# Side-chain swaps in a minibinder against a PadR-like regulator

The target is a PadR-like family transcriptional regulator from Kineococcus radiotolerans.

Target sequence: MDGVRSGEWQRGVLATCALAVLADGETHGYAIAQRLQAAGIGAVRGGALYPVLNKLEQDGLLTSTWQEGTAGPGRKVFRLTASGRERTQQVRDGWPAFAAAVAGVLGVRLETPVTVDEGER

Starting binder sequence: SFLKGLSKAELRELLKEFVEKKFKAEDADDDDDDEDDDIKEFLKSLEDMSKEKLIFDFEDLMFFFAKSS

Folding the sequences together gives this model.
Amino acid sequence: MDGVRSGEWQRGVLATCALAVLADGETHGYAIAQRLQAAGIGAVRGGALYPVLNKLEQDGLLTSTWQEGTAGPGRKVFRLTASGRERTQQVRDGWPAFAAAVAGVLGVRLETPVTVDEGER
Amino acid sequence: SFLKGLSKAELRELLKEFVEKKFKAEDADDDDDDEDDDIKEFLKSLEDMSKEKLIFDFEDLMFFFAKSS
Repeated sequence: MDGVRSGEWQRGVLATCALAVLADGETHGYAIAQRLQAAGIGAVRGGALYPVLNKLEQDGLLTSTWQEGTAGPGRKVFRLTASGRERTQQVRDGWPAFAAAVAGVLGVRLETPVTVDEGER
Repeated sequence: SFLKGLSKAELRELLKEFVEKKFKAEDADDDDDDEDDDIKEFLKSLEDMSKEKLIFDFEDLMFFFAKSS
């Protein structure tokens, strides 16, 4: 990641990625950040993530409930609404074409060790 | 908890200060005007929250930053 400003790329996809994490199961903000970092998206700042989660909730794409802590502070658990699941599916359906278009403009190939009909990128 | 003893106005101001301090510290090496606008909108949303939601947000953010540090 040295020499690449992945923070700008991260900002452009953070809402999409947060929805995808929540489509796999409800969880809290720290876990979302951990999953995105583990996936190679980069370190996720609270100042980038929480405004995104708040906006998604305001737009009706996710909701939250409170989970009490047993030995420390509690946390908010976020989950997708029906609209959020629909939006997530729309993004999943369109993303391969969008990613291919960006790669074309950049003059690079997106290559996988497996066939393209398996959908891995 | 300590937060329950605060008035709604005190809690809102304390949370706002916490958010400004923590988010700005993360953003020290990046002048992203769009992120600053997003943070302002987030802070504005606190104005309409109930005391209960303010406490929840505060505890959740404390959890986040304790794990991230």

Every structure and outcome here is a computed prediction, not a laboratory measurement.

## p.Phe63Leu and p.Phe64Tyr

In the starting binder, our first incumbent, Phe63 rests against target His28, Pro73 and Arg75, and Phe64 against target Gly29, Tyr30, Ala33, Gly46 and Tyr50. With both swaps present, the binder's hold is predicted to loosen. Tyr64 adds hydrogen bonds to the backbone of target Val44 and Gly46, but Leu63 reaches only Arg75. Losing the broad ring at 63 may outweigh those bonds.

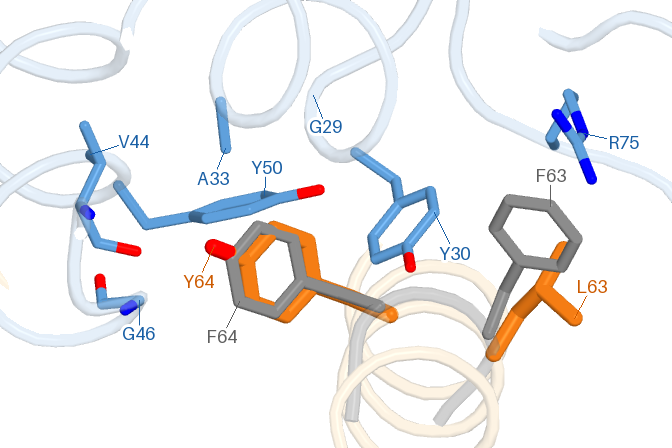
Binder p.Phe63Leu and p.Phe64Tyr near target Tyr30, Val44, Gly46 and Arg75, with old side chains gray, new ones orange and target residues blue. Each close-up shows one of several predicted models, with close polar atoms joined by dashes; the text counts only contacts that most of the models share.

## p.Asp38Pro and p.Glu59Lys

Binder Asp38 forms a salt bridge with target Arg11 and touches Pro51; Glu59 meets target Trp66 and hydrogen-bonds to Gly74's backbone. The change is predicted to hurt binding badly, leaving no reliable placement. Proline removes a charge partner and could disrupt the second helix, though the charge reversal at 59 may contribute.

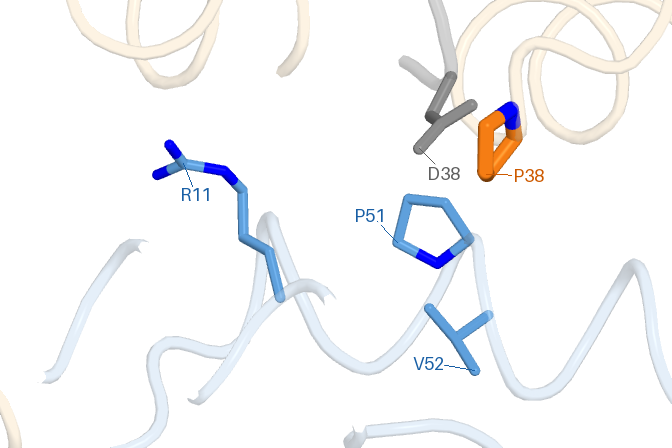
Binder p.Asp38Pro beside target Arg11 and Pro51.

## p.Asp38Ser and p.Asp60Phe

Binder Asp38 pairs with target Arg11, while Asp60 hydrogen-bonds to target Tyr50 and Lys76's backbone. The modelled outcome is a large loss, with no trustworthy bound structure. Serine cannot make a salt bridge, and a phenyl ring cannot replace those hydrogen bonds, so either could be responsible.

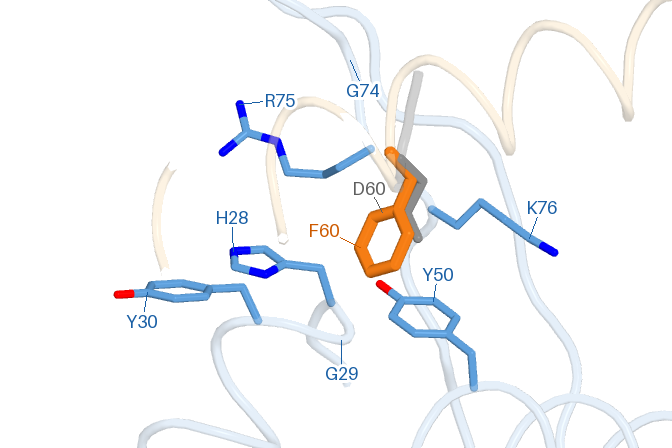
Binder p.Asp60Phe, overlaid on the incumbent's pose, near target Tyr50, Arg75 and Lys76.

## p.Glu35Phe and p.Phe64Leu

Binder Glu35 bridges to target Arg45, and Phe64 covers the patch around target Tyr30 and Tyr50. This design is predicted to fall far below the incumbent and has no dependable pose. It gives up both a charge pair and a flat ring, each plausibly important.

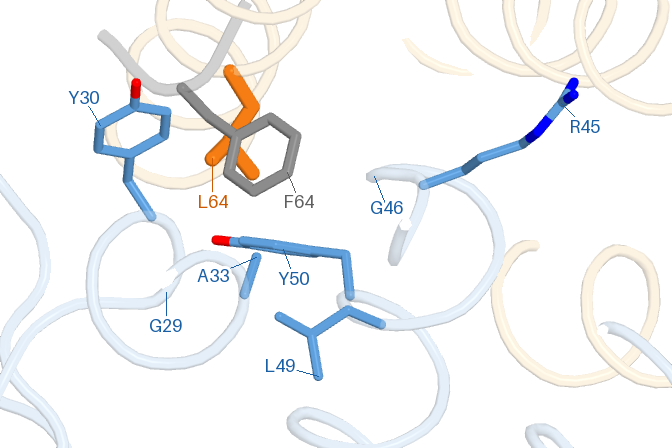
Binder p.Phe64Leu among target Tyr30, Ala33, Gly46 and Tyr50.

## p.Phe23Gln and p.Asp60Val

Binder Phe23 lies over target Gly46 and Gly47, while Asp60 bonds to target Tyr50 and Lys76. The swaps make predicted binding much weaker, and the placement becomes uncertain. Like phenylalanine, valine at 60 lacks side-chain hydrogen bonding, although glutamine may also cover the glycines poorly.

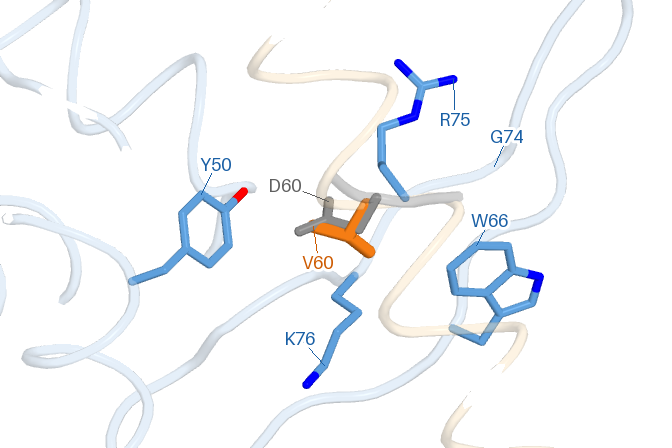
Binder p.Asp60Val, overlaid on the incumbent's pose, near target Tyr50 and Lys76.

## p.Phe42Tyr and p.Leu61His

Binder Phe42 contacts target Tyr50, Pro51 and Asn54; Leu61 also touches Tyr50. The calculation suggests better binding, and this design becomes the incumbent. Tyr42 keeps Pro51 and Asn54, His61 keeps Tyr50, and binder Phe23 gains Tyr50 and a backbone hydrogen bond to target Arg45, while other contacts lapse. Polar rings may suit this partly polar surface, but the contacts offer no clear explanation.

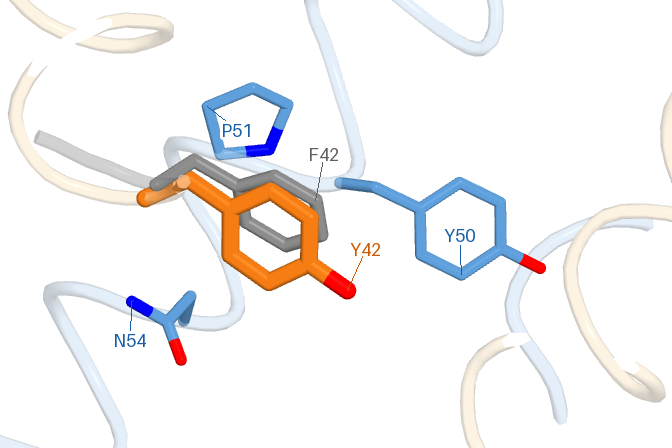
Binder p.Phe42Tyr beside target Tyr50, Pro51 and Asn54.

## p.Asp30Glu and p.Lys53Gln

Binder Asp30 has no lasting target contact, and Lys53 sits near the like-charged target Lys76. With these swaps, the hold is expected to loosen greatly, and no convincing pose emerges. Removing a repulsion would ordinarily help, so the contacts do not explain this.

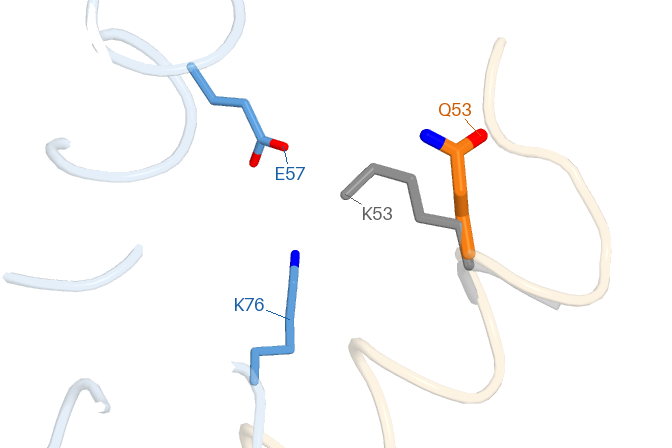
Binder p.Lys53Gln, overlaid on the incumbent's pose, near target Glu57 and Lys76.

## p.Asp34Glu and p.Lys53Gln

Binder Asp34 only grazes target Arg11, and Lys53 neighbours target Lys76. The change is predicted to hurt binding severely, again without a reliable placement. Glutamate preserves the charge at 34, so suspicion falls on the recurring swap at 53.

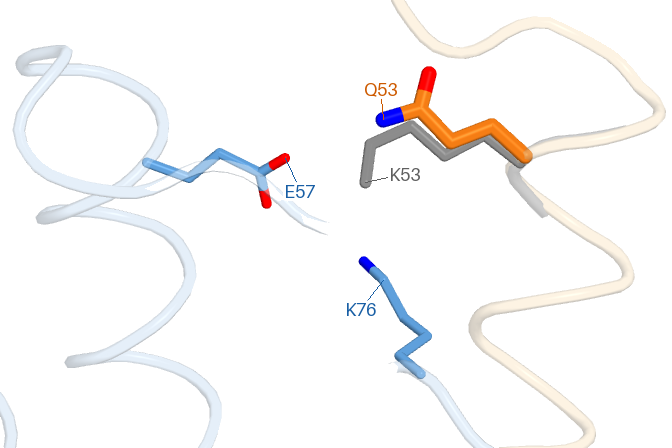
Binder p.Lys53Gln, superposed on the incumbent, with target Glu57 and Lys76.

## p.Glu35Tyr and p.Phe56Trp

Binder Glu35 pairs with target Arg45, and Phe56 leans on target Trp66. The computed outcome is a loss. Tyr35 trades the salt bridge for contact with target Arg11 and Ala48, while Trp56 spreads to target Thr65 and Lys76. The extra surface may not repay the missing charge pair.

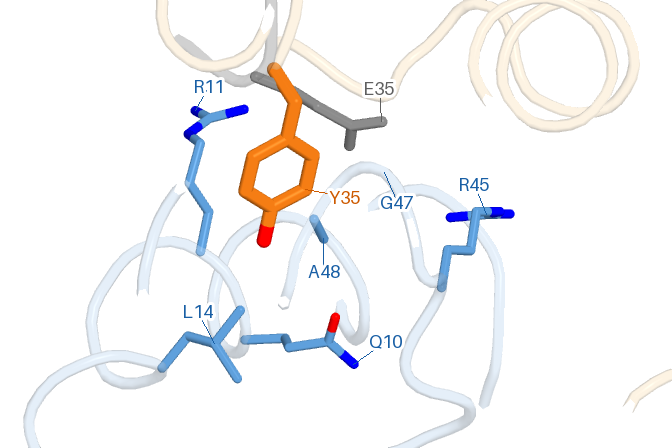
Binder p.Glu35Tyr near target Arg11, Arg45 and Ala48.

## p.Ser50Thr and p.Lys53Gln

Binder Ser50, in a loop, makes no consistent target contact; Lys53 lies close to target Lys76. This design is predicted to underperform the incumbent by far, with no credible pose. Three different conservative partners now implicate p.Lys53Gln, although it is never tested alone and the mechanism is unclear.

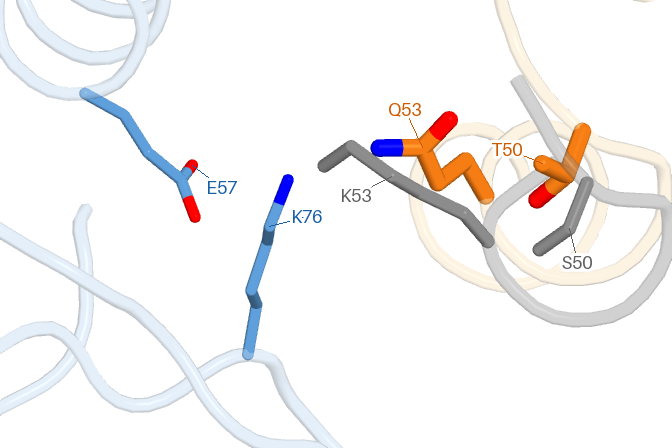
Binder p.Ser50Thr and p.Lys53Gln with target Glu57 and Lys76.

## p.Glu35Ile and p.Phe64Tyr

Binder Glu35 bridges to target Arg45, which Phe64 also touches at the edge of its Tyr30 and Tyr50 patch. The swaps make modelled binding much weaker. Tyr64 keeps most contacts and bonds to the backbone of target Val44, but Ile35 merely brushes the target. The lost salt bridge again seems the likelier cause.

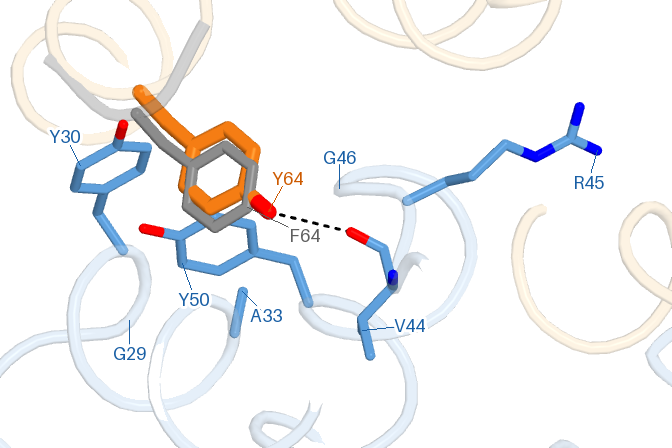
Binder p.Phe64Tyr among target Tyr30, Val44, Arg45 and Tyr50.

## p.Ala25Val and p.Asp32Thr

Binder Ala25 skims target Arg45, and Asp32 forms a salt bridge with target Arg11 in this incumbent. The prediction suggests far poorer binding. Val25 sits more firmly against Arg45, but Thr32 loses steady contact, and binder Phe23 loses its backbone bond to Arg45. Removing an acid near Arg11 probably contributes.

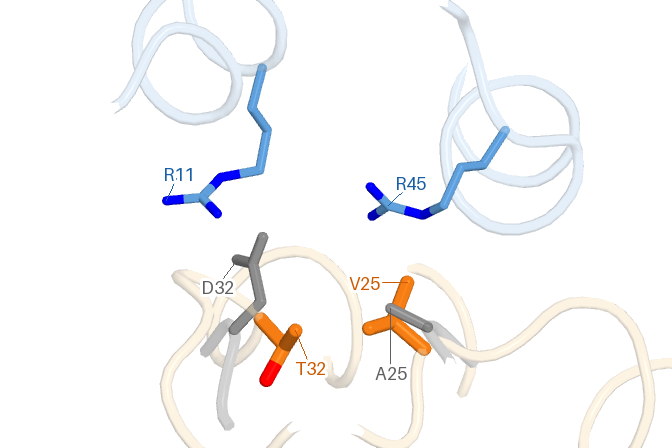
Binder p.Ala25Val and p.Asp32Thr with target Arg11 and Arg45.

## p.Phe56Ile and p.Asp57Leu

Binder Phe56 touches target Trp66, and Asp57 forms a salt bridge with target Lys76. With both swaps, the hold is predicted to tighten, and this design becomes the incumbent. Ile56 reaches target Trp66, Gln67, Glu68, Gly74 and Arg75, while Leu57 lies against Trp66 and Lys76. Aliphatic side chains may fit these strands well enough to outweigh the lost bridge, though neither swap is isolated.

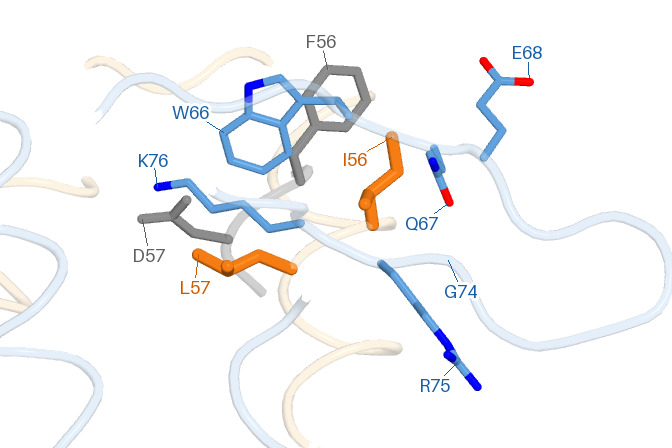
Binder p.Phe56Ile and p.Asp57Leu against target Trp66, Gly74, Arg75 and Lys76.

## p.Phe64Tyr and p.Ser68Asp

Binder Phe64 occupies the patch around target Tyr30 and Tyr50, and Ser68 just grazes Tyr30. The change is predicted to be roughly neutral, so the incumbent stays. Tyr64 keeps its neighbours and bonds to the backbone of target Val44; Asp68 makes no lasting contact. Tyrosine thus looks tolerated, pointing to its partner swaps in the earlier losses.

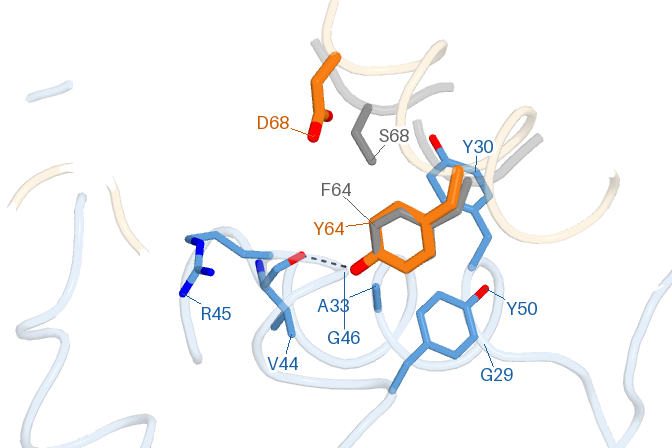
Binder p.Phe64Tyr and p.Ser68Asp near target Tyr30, Val44 and Tyr50.

## p.Tyr42Phe and p.Ile56Tyr

Binder Tyr42 now contacts target Tyr50, Pro51 and Asn54, and Ile56 nestles between target Trp66 and Arg75. The predicted outcome is a large loss, with no dependable placement. Phe42 and a ring at 56 both allowed a pose earlier, so tyrosine may fit poorly beside binder Leu57, or the hydroxyl at 42 may matter.

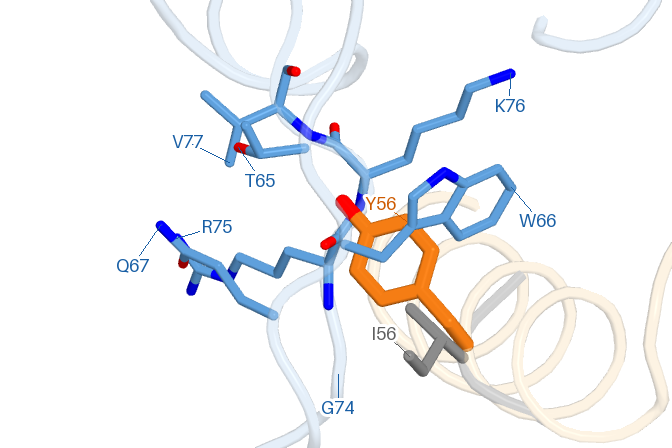
Binder p.Ile56Tyr, overlaid on the incumbent's pose, near target Trp66, Gly74 and Arg75.

## p.His61Asn and p.Lys67Arg

Binder His61 rests on target Tyr50, and Lys67 on target Tyr30. This design is predicted to trail the incumbent badly and lacks a reliable pose. Asparagine may cover Tyr50 less well than histidine or leucine, but arginine's contribution cannot be separated.

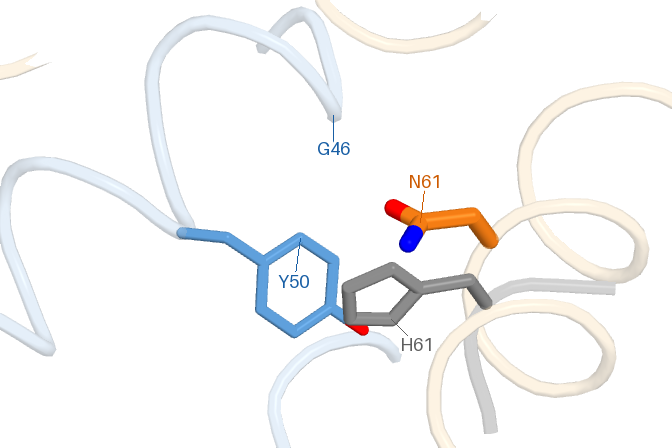
Binder p.His61Asn beside target Gly46 and Tyr50.

## What the target wants

The best design carries p.Phe42Tyr, p.Leu61His, p.Phe56Ile and p.Asp57Leu. It is predicted to bind far better than the start, with a confidently modelled interface.

Final binder sequence: SFLKGLSKAELRELLKEFVEKKFKAEDADDDDDDEDDDIKEYLKSLEDMSKEKLIILFEDHMFFFAKSS

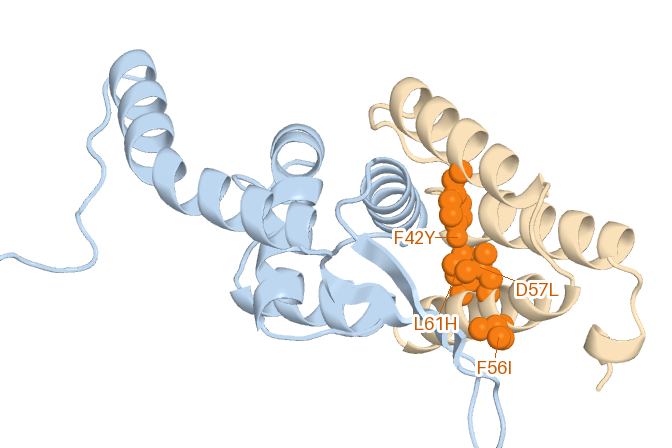
The final complex, with the target pale blue, the binder pale orange and the changed side chains as orange spheres.

The predictions favor acids at binder positions 35 and 38, facing target Arg45 and Arg11, and probably at 32. They favor Asp60 for hydrogen bonds to target Tyr50 and the Lys76 backbone. Rings at binder 23, 42, 61, 63 and 64 cover the surface around target Tyr30, Gly46, Gly47, Tyr50 and Pro51, with tyrosine apparently acceptable at 64. Against target Trp66, the favored pair is the aliphatic Ile56 and Leu57.

The predictions argue against removing those acids, shrinking the rings at 63 and 64, placing larger aromatics at 56, or replacing Lys53, which finally touches target Trp66, with glutamine. Because all swaps come in pairs, each preference remains an inference.